# Fitting a minibinder to a histidine phosphatase

A tryptophan sits in a loop of this target, a histidine phosphatase family protein from Bacteroidota, offering both a broad ring to rest against and a hydrogen bond donor. Its partner here was an 86-residue minibinder. Every structure and binding outcome below was computed, not measured.

Target sequence: MKKTLFLIRHAKSSWSDPSLDDFDRPLNERGKKDAPNMGKVLAEKSPGIQLFLSSTAKRAIKTAKSVAKHYGFEENNIVAEDKLYHAAPHQILKLIAKHAKGKDSIAVFAHNPGLTDLANQLSSARIDNLPTAGIFAVEFDIENWDEISEKRGKFLYFEYPKKQKKVKIS

Starting binder: MSRRRFVIRLARPVPASLFPPFSPEAPGDVRRLELIEIDDGDALINLYDENGRRLLRRKEDADAEEIEALVAAFKAYLRSRGIEVQ

Structure prediction before any mutation:
Amino acid sequence: MKKTLFLIRHAKSSWSDPSLDDFDRPLNERGKKDAPNMGKVLAEKSPGIQLFLSSTAKRAIKTAKSVAKHYGFEENNIVAEDKLYHAAPHQILKLIAKHAKGKDSIAVFAHNPGLTDLANQLSSARIDNLPTAGIFAVEFDIENWDEISEKRGKFLYFEYPKKQKKVKIS
Amino acid sequence: MSRRRFVIRLARPVPASLFPPFSPEAPGDVRRLELIEIDDGDALINLYDENGRRLLRRKEDADAEEIEALVAAFKAYLRSRGIEVQ
């Protein structure tokens, strides 16, 4: 059985109000532009995602909603999970197994360093950093999501906002 | 990778709870904040106690201009709370 996982870091957040709790920091203007664009990239490269699973931090859930809009995923079907807030790799895997039963293709919106660390554990691909609004895609030949730790995945692609700008049409 | 480093030194240790953007809470009292630019608008953010022990390490999406503005805003915020900073 082929199962596909998309690790997606929240888009660029705002640091303009230092009195806000980390949980409440909103997207900045760059993030508001990047999230829609990466939603379109995701739709083009990987149609058929069945679950959007997101951290409840403002910057993460706002990214998930914006990506969903431009991907064609119904916003009300996004699953918000408090435990994804700053989750470590093993916790992210547990939450995937909890929420993704019966699904073969899922997107997870969360935070660094947990997402970068997890991405580097899942296949032979290595990345220095998952940038904001970045998408790391990996595929597994597994029956159940809880088998991820027993199998090495196949790297599919790594896309991010600045990579899209490198493709110039002139 | 090229790294720039920004440091905020406090005149005395200050409870980590006075630094809201760094939730969840770091244990202990902060003497020094360190921000290290890593790439494409990300930074390592470290909080240290008076003995140099690291209380918190975060990788966050703050770019160089945001780091400079954040340092200035934190100094003003801390001073408004009666906390002396360098």

In the starting model, the binder's first helix lay against that tryptophan, Trp15, and the target's nearby Pro18. Acidic binder residues formed salt bridges to the target: Asp42 to Arg9, Glu60 and Asp61 to Arg25, and Glu66 to Lys12. A script chose the mutations, applying them each time to the running best.

## 1. Leu70Phe

Leu70Phe, in the binder's first helix, brought a predicted gain. Like the leucine, the phenylalanine rested against target Trp15 and Pro18, and its flat ring probably suited those two rings better. Elsewhere, binder Tyr77 reached Pro18, while binder Lys59 lost touch with target Asn112. This design became the running best.

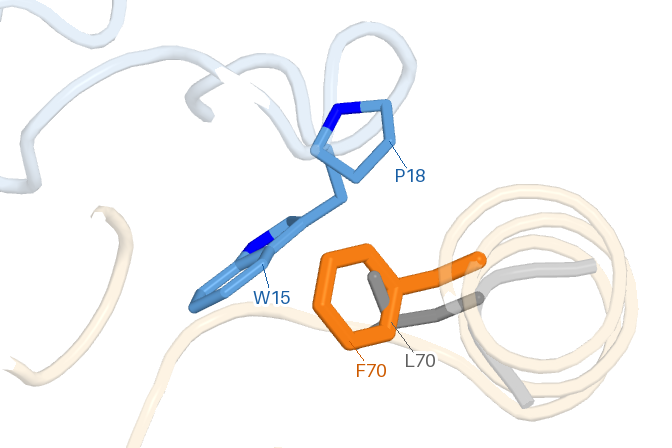
Leu70Phe beside target Trp15 and Pro18, with the old side chain gray, the new one orange and target residues blue. The close-ups each come from a single predicted structure, whose polar contacts are dashed; some don't hold up in repeat predictions, and the text doesn't count them.

## 2. Phe22Leu/Phe74Glu

Phe22Leu/Phe74Glu underperformed in silico. In a binder loop, Leu22 met target Trp15 more fully than phenylalanine had, but on the helix Glu74 only grazed target Pro18. Binder Ala73 and Tyr77 also lost Pro18, and Phe70 lost Trp15. A charge may have disrupted this nonpolar patch, though neither mutation was tested alone.

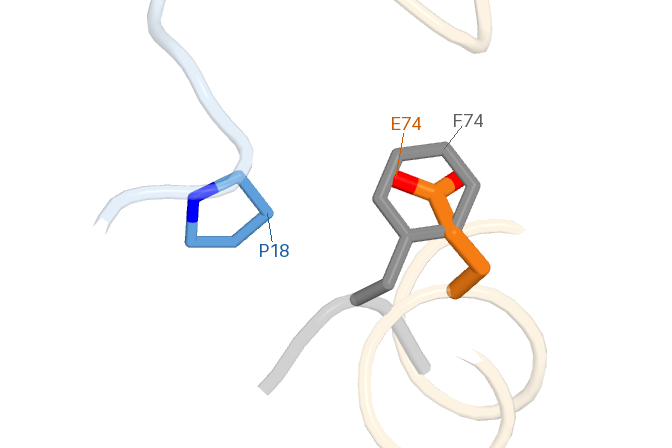
Phe74Glu beside target Pro18.

## 3. Lys59Arg/Phe70Leu

A predicted loss followed Lys59Arg/Phe70Leu. On the binder's fourth strand, arginine kept lysine's hydrogen bond to target Asn129 and added some packing there. Leu70 touched target Trp15 but, this time, not Pro18. Undoing the first design's mutation could account for the decline.

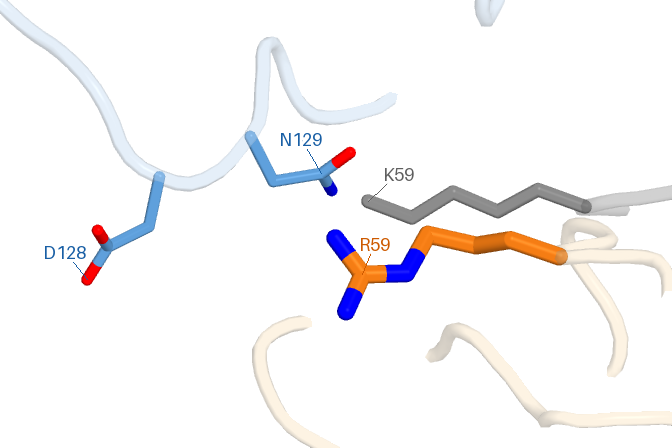
Lys59Arg near target Asp128 and Asn129.

## 4. Asp40Asn/Phe70Leu

Asp40Asn/Phe70Leu produced a large predicted loss. Binder Leu70 again missed target Pro18, and binder Ala62 came away from target Trp15. Loop position 40 only brushed target Asn129 with either side chain. The size of the drop hinted that the aspartate's charge mattered too, although its contacts did not show why.

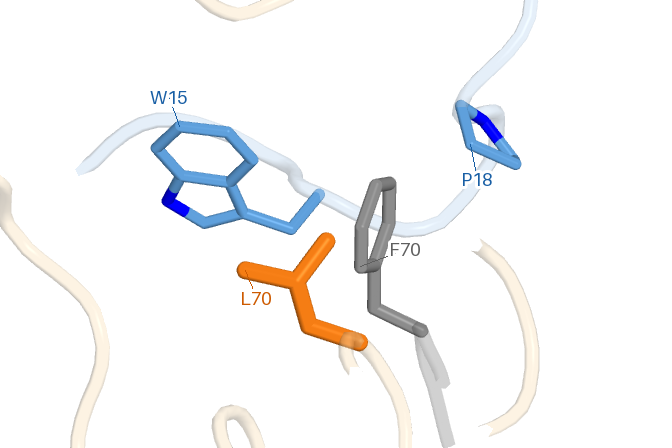
Phe70Leu with target Trp15 and Pro18.

## 5. Gly41Leu/Tyr77Phe

In silico, Gly41Leu/Tyr77Phe underperformed the running best. Helix residue Phe77 kept tyrosine's contacts with target Pro18 and Ser19, while Leu41 merely skimmed several target residues, including Lys12. The contacts left the result unexplained, but the binder's loop may have needed glycine's backbone freedom.

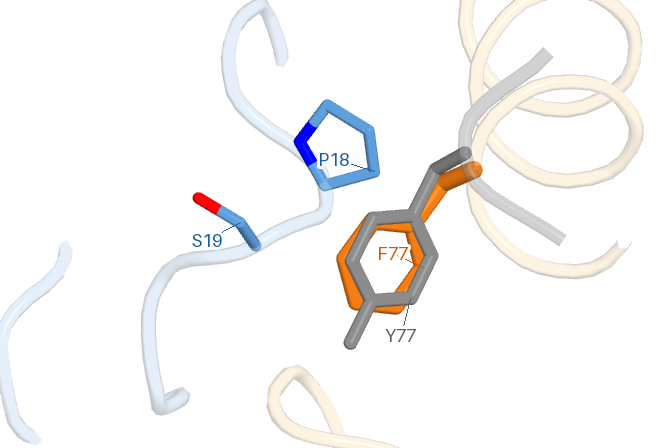
Tyr77Phe beside target Pro18 and Ser19.

## 6. Glu60Tyr/Glu66Tyr

With Glu60Tyr/Glu66Tyr, the predicted loss was large. On the fourth strand, Tyr60 still leaned on target Trp15 but gave up the salt bridge to target Arg25. On the helix, Tyr66 gave up the one to target Lys12. Binder Arg58 also lost its pairing with target Asp22. New packing by binder Phe22 and Asp63 apparently could not replace these charge pairs.

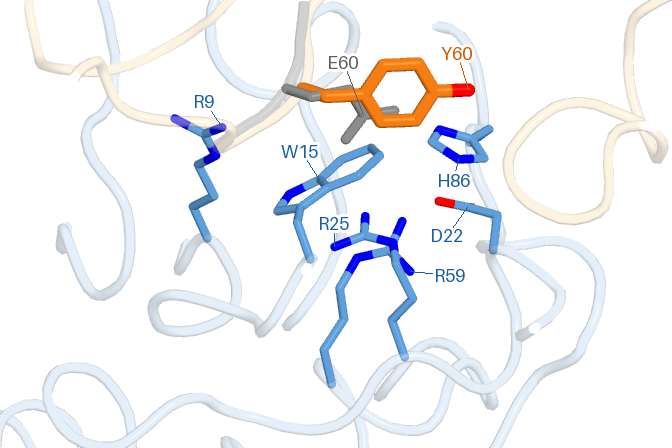
Glu60Tyr among target residues including Trp15, Asp22, Arg25 and Arg59.

## 7. Asp42Lys/Glu66Met

Asp42Lys/Glu66Met underperformed by a wide margin in silico, and the binder could not be placed reliably. Asp42, on its third strand, had paired with target Arg9 and hydrogen-bonded to target Asn129. A lysine there would probably repel the arginine, while neutral Met66 could not form a salt bridge with target Lys12.

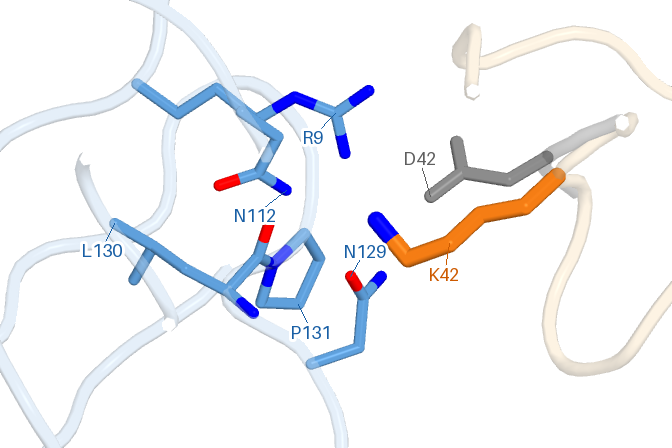
Asp42Lys, laid onto the earlier design's pose, near target Arg9, Asn112 and Asn129.

## 8. Glu60Lys/Ala73Asp

Glu60Lys/Ala73Asp gave a large predicted loss, leaving no trustworthy model of the complex. In the previous arrangement, binder Lys60 would have faced the like-charged target Arg25, and Asp73 would have put a charge where the helix touched target Pro18. Either could have been damaging.

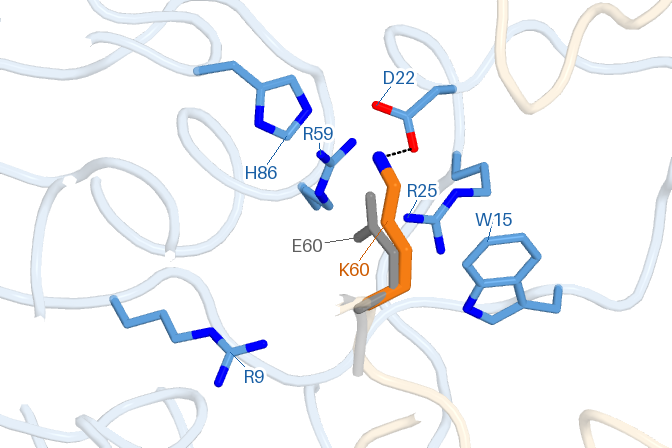
Glu60Lys with target Arg9, Trp15, Arg25 and Arg59 among the residues drawn.

## 9. Leu33Phe

Leu33Phe left the prediction essentially unchanged. Neither side chain made lasting contact with the target from this spot on the binder's second strand, so the larger ring presumably had little to offer the interface. The mutation was not kept.

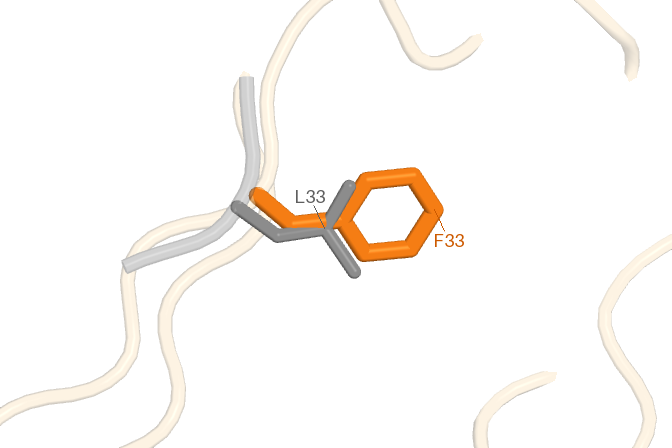
Leu33Phe, with no target residue close enough to draw.

## 10. Lys59Arg/Phe70Met

Lys59Arg/Phe70Met came out as a predicted loss. Binder Arg59 preserved the hydrogen bond to target Asn129, but Met70 held target Trp15 without reaching Pro18. Binder Ala62 lost Trp15, and the backbone hydrogen bond between binder Pro20 and target Asp22 disappeared. A flexible chain seemed a poor substitute for the ring, though the arginine may have contributed.

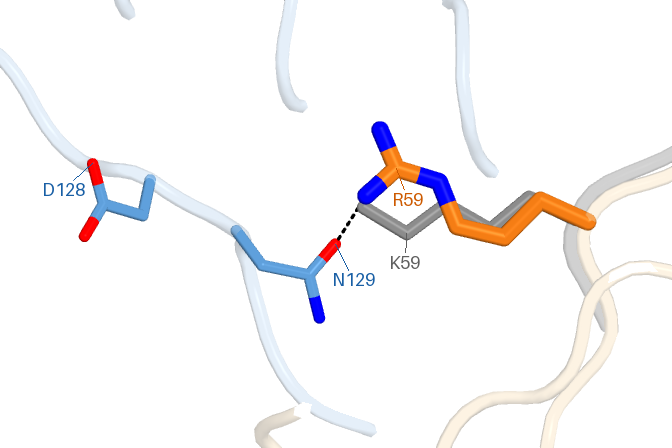
Lys59Arg beside target Asp128 and Asn129.

## 11. Asp40Glu/Glu60His

The Asp40Glu/Glu60His design underperformed in silico. The longer Glu40 found a salt bridge with target Lys162. His60 stayed against target Trp15, but its link to target Arg25 became a hydrogen bond instead of a salt bridge. Binder Arg58 lost its bridge to target Asp22, and binder Asp61 its hydrogen bond to Trp15. These losses plausibly outweighed the new pair.

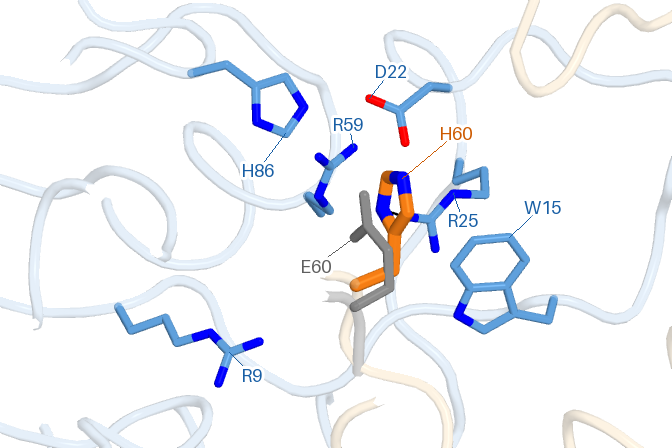
Glu60His amid target residues including Trp15, Asp22 and Arg25.

## 12. Phe22Met

Phe22Met alone led to a predicted loss. The methionine settled against target Trp15, which the phenylalanine had hardly touched, so added contact was no guarantee of improvement. Perhaps the ring had helped to shape the binder's own loop.

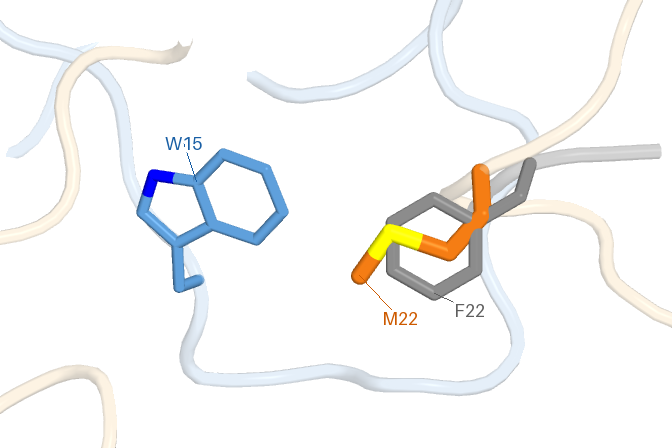
Phe22Met next to target Trp15.

## 13. Ile38Ala/Lys59His

Ile38Ala/Lys59His outperformed the running best in silico. Binder position 59 exchanged its hydrogen bond to target Asn129 for packing against target Asn112 and Pro113, a surface that may suit a compact ring. Position 38, on the second strand, had no consistent target contact before or after, although an indirect effect remained possible. Both mutations were carried forward alongside Phe70.

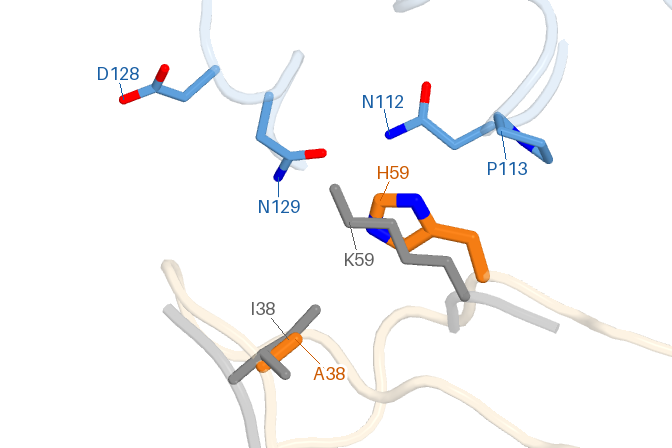
Lys59His and Ile38Ala, with target Asn112, Pro113, Asp128 and Asn129.

## 14. Pro20His/Tyr77His

The result of Pro20His/Tyr77His was a predicted loss. Loop residue His20 kept proline's contacts and added a hydrogen bond to target Asp21, while His77 still touched target Pro18 and Ser19. Binder Pro21 lost Pro18, and binder Asp40 gained target Asn129. These shifts offered no clear explanation, but proline's rigidity or tyrosine's larger ring may have been missed.

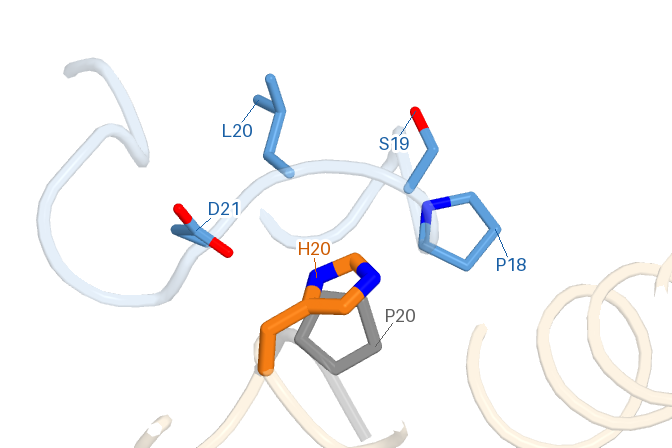
Pro20His alongside target Pro18, Ser19, Leu20 and Asp21.

## 15. Pro21Gln/Glu25Arg

Pro21Gln/Glu25Arg, both in a binder loop, delivered a predicted gain. Gln21 hydrogen-bonded to the backbone of target Pro18, where proline had only packed, while the new arginine just grazed target Tyr85. Binder Pro20 left target Ser19, but binder Ser23 met target Asp22 and Tyr85, and binder Glu60 added a salt bridge to target Arg59. The loop seemed to have resettled favorably, through either mutation or both, and the pair was kept.

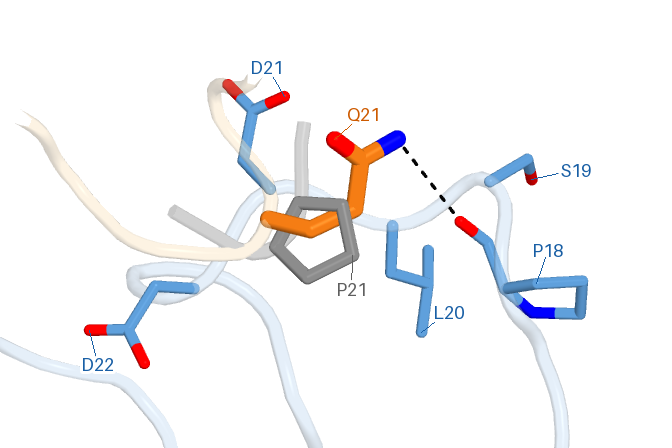
Pro21Gln beside the target loop from Pro18 to Asp22.

## What this target wants from a binder

Design 15 was the best overall. Carrying Pro21Gln/Glu25Arg/Ile38Ala/Lys59His/Leu70Phe, it showed a large predicted gain over the start and a confidently modelled interface.

Final binder: MSRRRFVIRLARPVPASLFPQFSPRAPGDVRRLELIEADDGDALINLYDENGRRLLRRHEDADAEEIEAFVAAFKAYLRSRGIEVQ

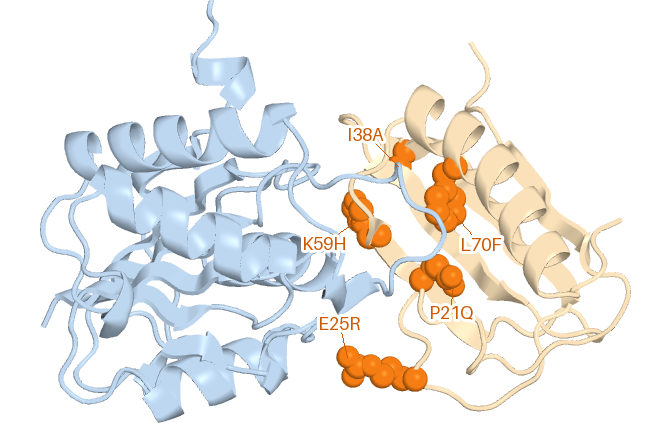
The whole final complex, with the target pale blue, the binder pale orange and side chains that differ from the start as orange spheres.

The predictions favored an uncharged helix face against target Trp15 and Pro18, built from binder Phe70, Ala73, Phe74 and Tyr77. The clearest preference was for phenylalanine over leucine at position 70.

They also favored acids opposite the target's basic residues: Asp42 for Arg9, Glu60 for Arg25 and Arg59, and Glu66 for Lys12. Binder Asp61, though never varied, linked target Lys12, Ser13, Trp15 and Arg25. Around this core, the best model placed a compact histidine at binder position 59 against target Asn112 and Pro113, and used binder Pro20, Gln21 and Ser23 for hydrogen bonds to target loops.

The predictions disfavored designs that removed or reversed those acidic charges, put acids at binder positions 73 or 74, or replaced binder Phe22, even when the replacement made more contact. Most of this evidence came from paired mutations, so it supported the overall pattern more firmly than any single substitution.